# A nanobody against a bacterial ShKT domain-containing protein

The target is a bacterial ShKT domain-containing protein, or possibly one domain of it.

Target sequence: MEYYVNAQRQPNGDHEVHEERCTYMPGAANRRYLGSFSNCYAAVAAAKQIYPAANGCLHCCPACHTG

Starting nanobody: EVQLLESGGGLVQPGGSLRLSCAASGFTGDYDLMSWVRQAPGKGPEWVSGIMENSGDTYYARSVKGRFTISRDNSKNTLYLQMNSLRAEDTAVYYCANVAILLRGGRLYVLGLYRGQGTLVTVSS

The two are predicted to dock like this:
């Protein structure tokens, strides 16, 4: 599964991680491609190495979303 | 505690190869991802490659897939990045990095985020 991270901070301070077909995906100018991962835990871990406040999208990555 | 000691950077010609090493220890999470992260001059950090300690699954950024290979020698607690077919755009400081994740009660906790001092790779004719 291909994953992206939003380069823009959400109001709560998080940079959200999305699967490639997420309906809440930010536009191309605001997203960074992370890579192909077998699960969202690996994708979020990779994103946190760029943005420590990275968090899974509630909609496409609910298992990796932290409130 | 995670400890990271990295080496292997240098000057290399385009099309050349280089192998980076990182001595890594102290893993305590359910999902410890060991990674290489690079930062080119004047740019933000870019995640390059990772290996999941518990499963051995490997992951690559699109820009390096097919050219770079991440591996780990469990007997030496050493992480490697074999870099082949190097290009000028691969010039960066390369960091060994670790994210330790704990799953407890259905919740995700980050135990630590660690990054080494970095090693410079210069790809130039």
């Amino acid at each position: 599964m291909e994953y992206y991270v939003n380069a823009q901070r959400q109001p709560n301070g998080d940079h959200e991680v999305h699967e490639e077909r997420c309906t809440y995906m930010p536009g191309a100018a605001n997203r960074r491609y992370l890579g192909s991962f077998s699960n969202c835990y690996a994708a979020v871990a990779a994103a946190k190495q760029i943005y420590p406040a990275a968090n899974g999208c509630l909609h496409c990555c609910p298992a990796c979303h932290t409130g | 505690e995670v400890q990271l000691l990295e080496s292997g950077g240098g000057l290399v010609q385009p099309g050349g190869s280089l192998r980076l090493s990182c001595a890594a220890s102290g893993f305590t999470g359910d999902y410890d991802l060991m990674s290489w992260v690079r930062q080119a001059p004047g740019k933000g950090p870019e995640w390059v490659s990772g290996i999941m300690e518990n499963s051995g699954d490997t992951y690559y950024a699109r820009s390096v897939k097919g050219r770079f290979t991440i591996s780990r020698d469990n007997s030496k607690n050493t992480l490697y990045l074999q870099m082949n077919s190097l290009r000028a755009e691969d010039t960066a400081v390369y960091y060994c990095a670790n994210v330790a994740i704990l799953l407890r009660g259905g919740r995700l906790y980050v135990l630590g985020l660690y990054r080494g001092q970095g090693t410079l790779v210069t790809v130039s004719s």

Every structure and binding outcome here is a computed prediction, with no affinity measurement behind it.

## CDR3 along the target helix

The first mutant changes leucine 108 to lysine in the nanobody's CDR3 (numbering runs sequentially along each chain), and it is predicted to weaken binding. Leu108 rests against the target's Tyr41, whereas the lysine mutant cannot be placed reliably on the target. A charged amine is probably a poor substitute for a hydrocarbon surface at this spot, and the starting design is kept.

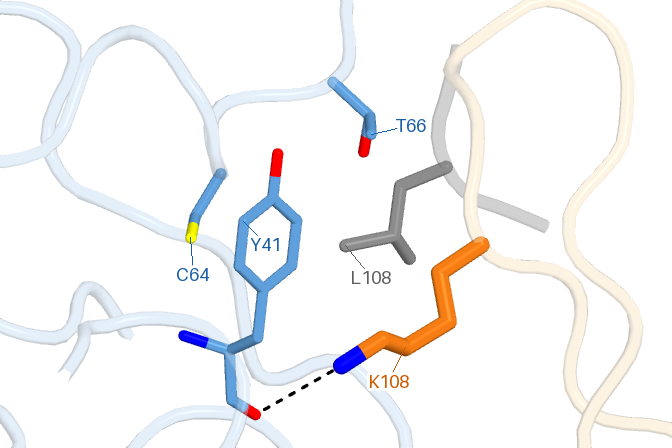
Leucine 108 to lysine near target Tyr41, Cys64 and Thr66, with the old side chain gray, the new one orange and target residues blue. Here and below, any dashes link polar atoms that lie close in one sampled model; the text goes by what most predictions agree on, which may be fewer bonds.

Valine 99 to leucine also underperforms the starting design in silico. Val99 sits against Ala45 and Gln49 on the target helix, and with leucine no dependable binding mode emerges. Both side chains are hydrophobic, so the likely trouble is shape: leucine reaches further, into a space that valine may already fill.

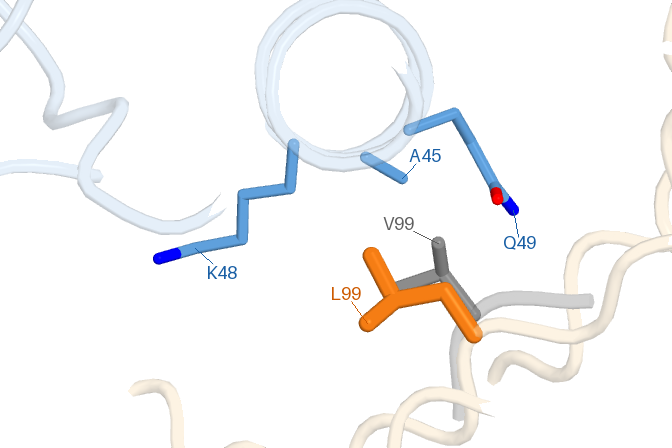
Valine 99 to leucine, with target Ala45, Lys48 and Gln49.

Leucine 103 to valine is expected to enhance affinity, and this mutant becomes the best design so far. The shorter side chain keeps its contact with target Tyr41. Elsewhere, nanobody Leu108 gains a contact with target Cys64, while framework Trp47 loses one with target Leu34. Trimming position 103 may let CDR3 settle differently around Tyr41. Val103 is carried forward.

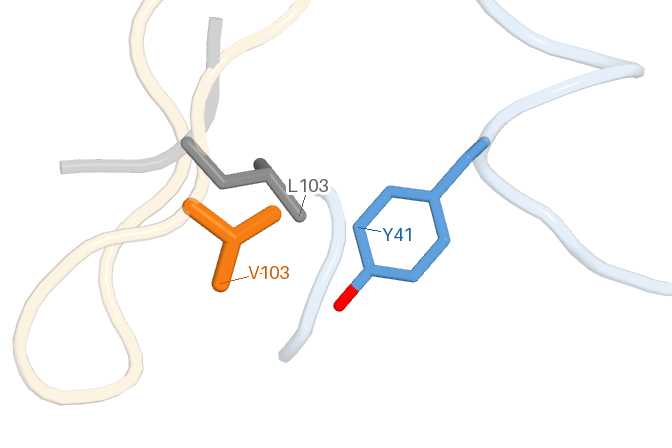
Leucine 103 to valine beside target Tyr41.

Changing leucine 113 to glutamate is predicted to weaken binding sharply. Leu113 lies against the target's Lys48 and Pro52. One might expect a salt bridge between glutamate and that lysine, but the mutant has no well-defined position on the target. Leucine presumably uses the lysine's methylene chain and the proline ring as a nonpolar surface, which a carboxylate would suit badly.

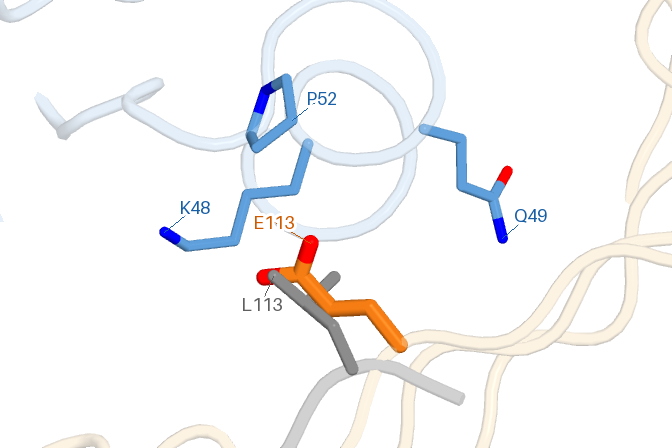
Leucine 113 to glutamate, with target Lys48, Gln49 and Pro52.

Isoleucine 101 to aspartate is expected to reduce affinity greatly. Ile101, which touches target Ala45 in the starting design, leans on target Tyr41 in the best design so far. The aspartate mutant yields no trustworthy complex. It probably pays twice, giving up hydrophobic packing and placing a charge where water has limited access.

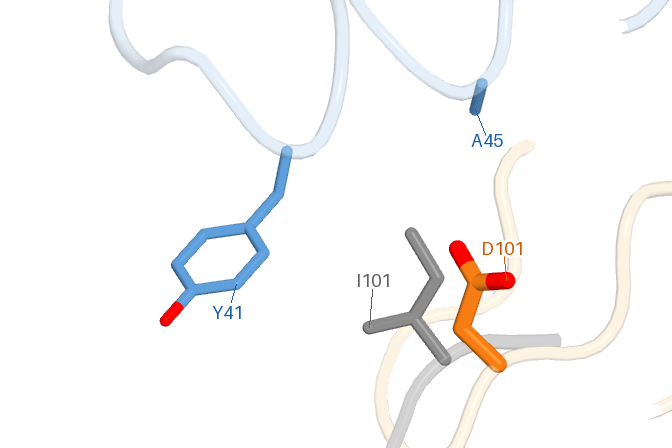
Isoleucine 101 to aspartate near target Tyr41 and Ala45.

The mutant with leucine 113 to aspartate underperforms in silico by a wide margin. Leucine's contacts with target Lys48 and Pro52 give way to an uncertain arrangement, as they do with glutamate. Two acids of different length fare alike, which points to charge and lost nonpolar surface more than to reach.

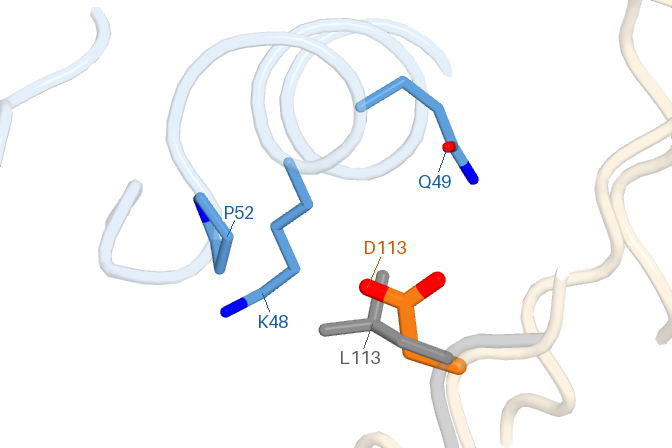
Leucine 113 to aspartate, laid onto the earlier design's pose, with target Lys48, Gln49 and Pro52.

## CDR2 and the target loop at Ser38

Tyrosine 59 to phenylalanine is predicted to weaken binding severely. The nanobody's Tyr59 packs against target Phe37 and Ala42 and forms a hydrogen bond with target Ser38. Phenylalanine keeps the ring and removes only the hydroxyl, yet the complex is no longer modelled with confidence. The natural inference is that the hydrogen bond helps hold this side of the interface in register.

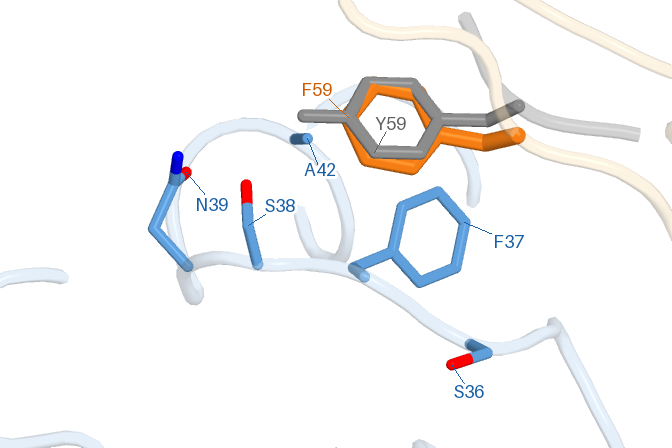
Tyrosine 59 to phenylalanine among target residues including Phe37, Ser38 and Ala42.

Aspartate 57 to glutamate leaves predicted binding essentially unchanged. Asp57 only grazes target Ser38, and the longer glutamate reaches it with a hydrogen bond. Such a bond may gain little over bonds to water, especially if a flexible side chain must be held still to make it. Asp57 stays.

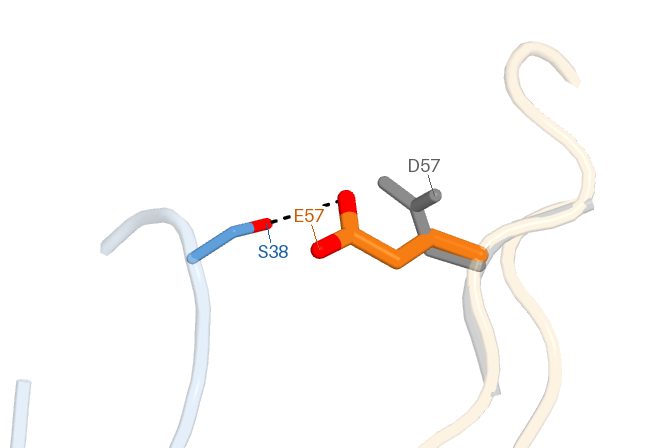
Aspartate 57 to glutamate beside target Ser38.

At the same position, aspartate 57 to glutamine is expected to reduce affinity. Glutamine makes only the same glancing contact with target Ser38, although nanobody Ala97 now rests on target Gln49. These contacts do not explain the loss. Since glutamate is tolerated, the negative charge may be of some use here.

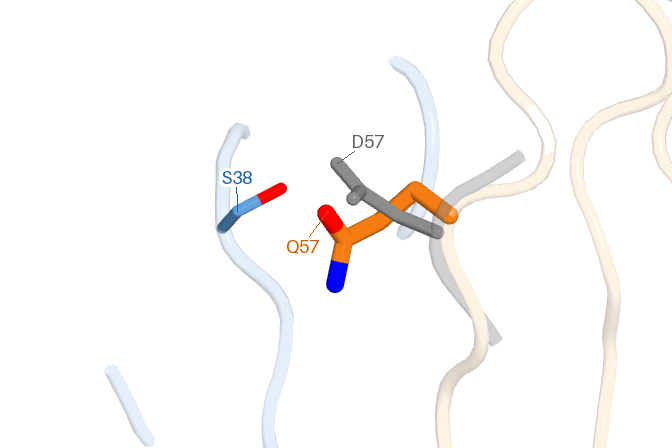
Aspartate 57 to glutamine beside target Ser38.

## CDR1 and the base of CDR3

Alanine 97 to threonine underperforms heavily in silico. Ala97 makes marginal contact with target Gln49, and the threonine mutant finds no convincing seat on the target. A larger, beta-branched residue at the foot of CDR3 may crowd that glutamine or disturb the way the loop leaves the framework.

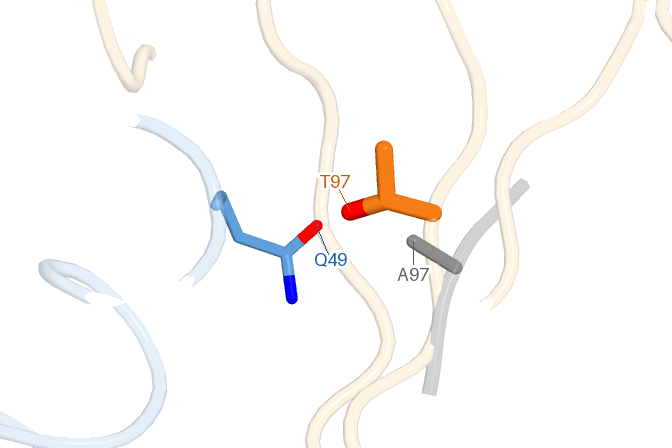
Alanine 97 to threonine near target Gln49.

Valine 99 to leucine, now made with Val103 in place, is predicted to weaken binding greatly relative to the best design so far. Val99 still meets target Ala45 and Gln49, and leucine again leaves the binding mode unresolved. A loss in both backgrounds supports the idea of a snug fit against the helix.

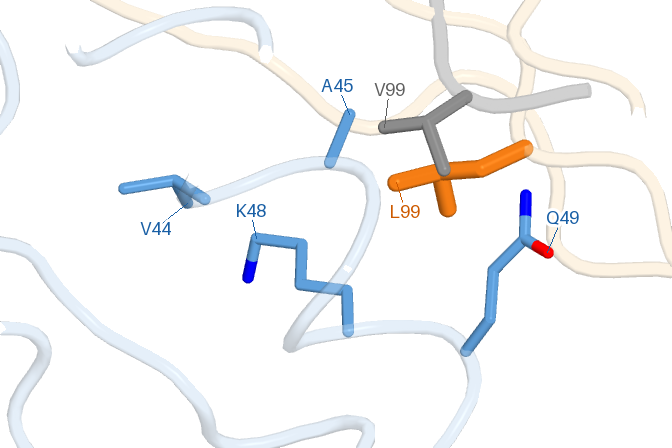
Valine 99 to leucine, with target Val44, Ala45, Lys48 and Gln49.

## Around both ends of the target helix

In CDR2, tyrosine 59 to valine is expected to reduce affinity steeply. Valine has neither the ring that covers target Phe37 and Ala42 nor a hydroxyl to offer target Ser38, and no reliable complex results. Because phenylalanine also fares badly, hydrophobicity alone appears insufficient at this position.

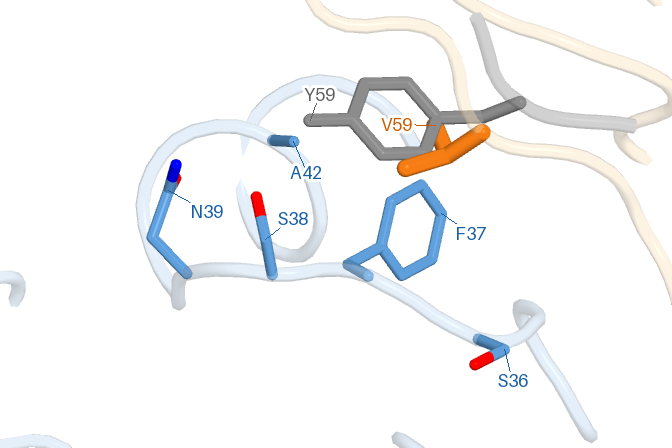
Tyrosine 59 to valine among target residues including Phe37, Ser38 and Ala42.

The CDR1 mutation tyrosine 31 to leucine underperforms in silico. The nanobody's Tyr31 lies against the target's Tyr41, while the leucine mutant's placement is too uncertain to assign contacts. A flat ring may match the target tyrosine better than a branched aliphatic group does.

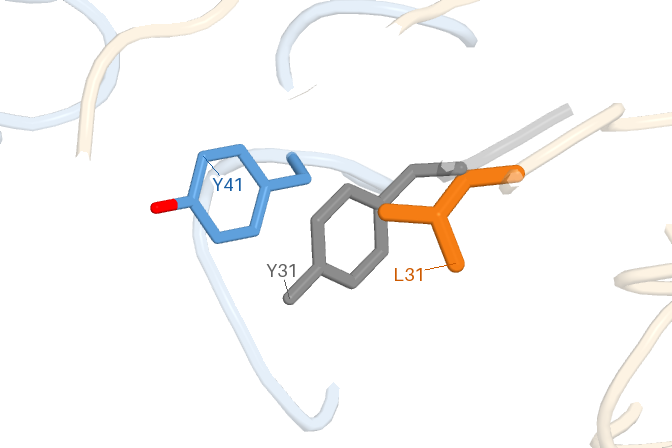
Tyrosine 31 to leucine beside target Tyr41.

Back in CDR3, leucine 113 to tyrosine is predicted to weaken binding. Tyrosine preserves the packing against target Lys48 and Pro52, and it adds hydrogen bonds to Lys48 and to the backbone of Pro52. The contacts alone therefore do not account for the result. Perhaps the bulkier ring, or stripping water from its hydroxyl, costs more than the new bonds return.

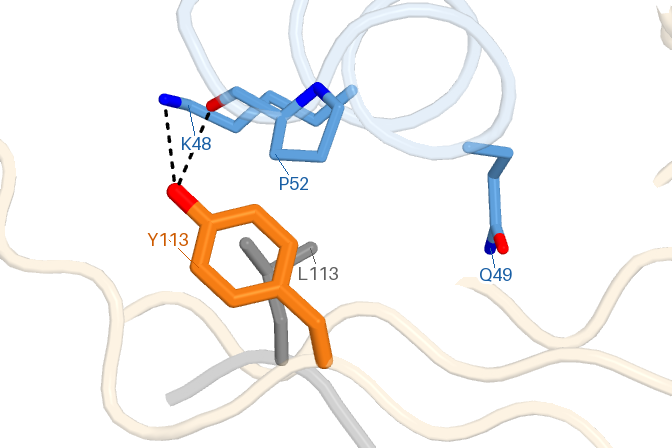
Leucine 113 to tyrosine, with target Lys48, Gln49 and Pro52.

Asparagine 98 to arginine is expected to reduce affinity. Neither side chain does more than brush target Gln49, but the contacts around that glutamine shift. It gains hydrogen bonds with the nanobody's Ser35, Trp47 and Leu33 backbone, and loses its packing with framework Val37. The cause of the drop is unclear, though the large arginine may perturb the base of the loop.

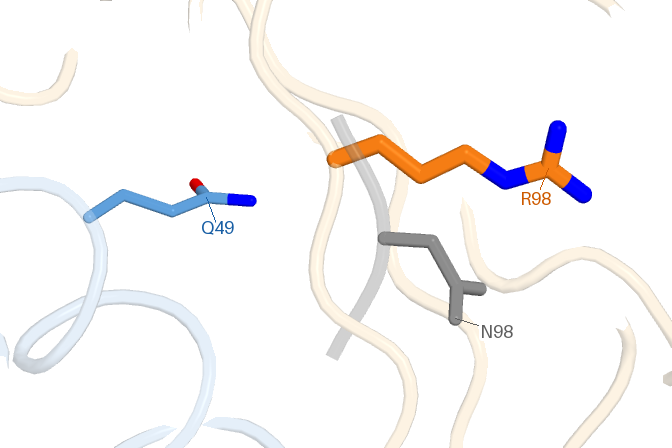
Asparagine 98 to arginine near target Gln49.

## Target Tyr41 and the C-terminal loop

Leucine 108 to methionine is predicted to strengthen binding substantially. Methionine touches the same target residues as leucine does in the best design so far, namely Tyr41, Cys64 and Thr66, so no new partner explains the gain. Its unbranched, flexible chain and polarizable sulfur plausibly fit more closely between the helix and the C-terminal loop. Met108 joins Val103 in the best design so far.

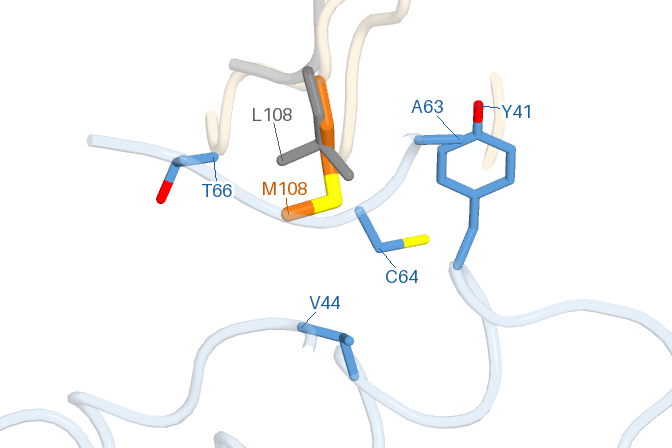
Leucine 108 to methionine, with target Tyr41, Val44, Ala63, Cys64 and Thr66.

Tyrosine 31 to histidine outperforms that design in silico and is carried forward too. Histidine keeps a flat ring against target Tyr41, and the surrounding contacts rearrange. Nanobody Met52 now touches Tyr41 and the backbone of nanobody Gly106 forms a hydrogen bond with it, while Ile101 loses its contact there. The nanobody's Arg107 also gains a hydrogen bond to the backbone of target His65. The smaller ring may leave room for the neighbouring loops to close in, while retaining the aromatic face that leucine lacks.

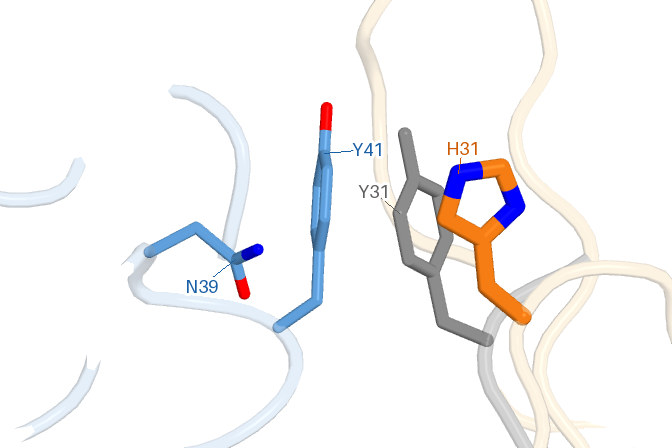
Tyrosine 31 to histidine near target Asn39 and Tyr41.

Methionine 108 to isoleucine is expected to reduce affinity sharply. In the best design so far, Met108 packs against target Tyr41, Val44 and Cys64, and its backbone forms a hydrogen bond with that of target Ala63. Isoleucine retains Tyr41 and Cys64 but loses both Val44 and the backbone bond, and nanobody Met52 comes away from Tyr41. Branching next to the backbone probably shortens the side chain's reach and hinders the approach of the two main chains.

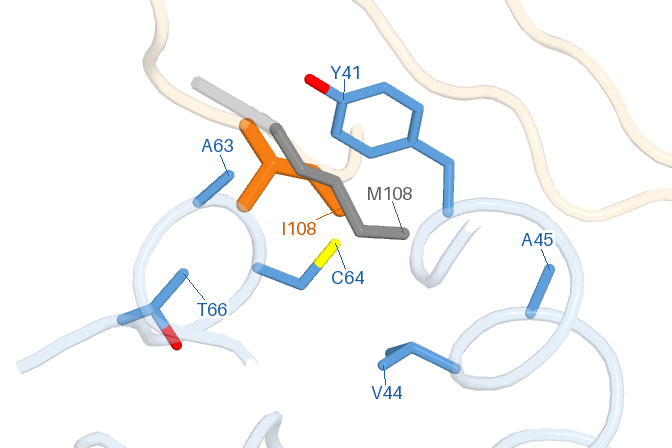
Methionine 108 to isoleucine among target residues including Tyr41, Val44, Ala63 and Cys64.

## The whole interface

The best design overall combines leucine 103 to valine, leucine 108 to methionine and tyrosine 31 to histidine. Together these mutations are predicted to strengthen binding greatly over the starting design, and the interface is modelled with confidence.

Final nanobody: EVQLLESGGGLVQPGGSLRLSCAASGFTGDHDLMSWVRQAPGKGPEWVSGIMENSGDTYYARSVKGRFTISRDNSKNTLYLQMNSLRAEDTAVYYCANVAILVRGGRMYVLGLYRGQGTLVTVSS

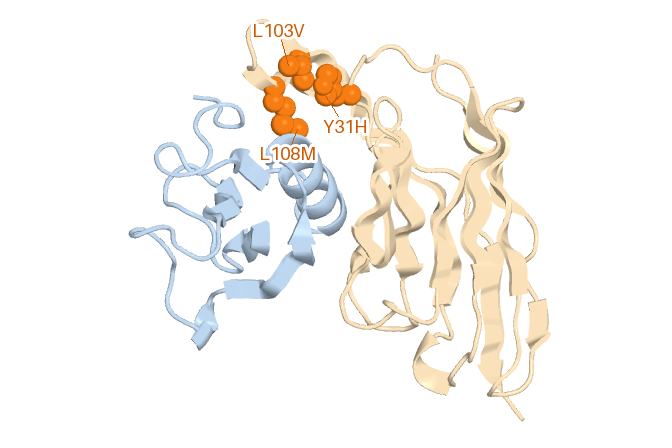
The whole final complex, with the target pale blue, the nanobody pale orange and the side chains that differ from the start as orange spheres.

The predictions favor a binder that surrounds the target's Tyr41 with well-fitted, uncharged side chains: a compact ring such as histidine at nanobody position 31, valine at 103 and a flexible methionine at 108. Met108 also bridges to the target's C-terminal loop, and both lysine and isoleucine are disfavored in its place.

Along the rest of the target helix, they favor nonpolar residues of the right size, with the nanobody keeping Ala97, Val99, Ile101 and Leu113. Its Leu33, Trp47 and Val110 also cover this helix, and its Arg115 forms hydrogen bonds with target Gln49, though none of these four is tested by mutation. Beside target Ser38, position 59 appears to need tyrosine with its hydroxyl, while position 57 accepts either acidic residue in preference to glutamine.

The changes to avoid, on these predictions, are acids at 101 or 113, extra bulk at 97, 98 or 99, and leucine in place of the ring at 31. Added hydrogen bonds are an unreliable guide by themselves, since those that come with Glu57, Tyr113 and Arg98 bring no gain in expected affinity.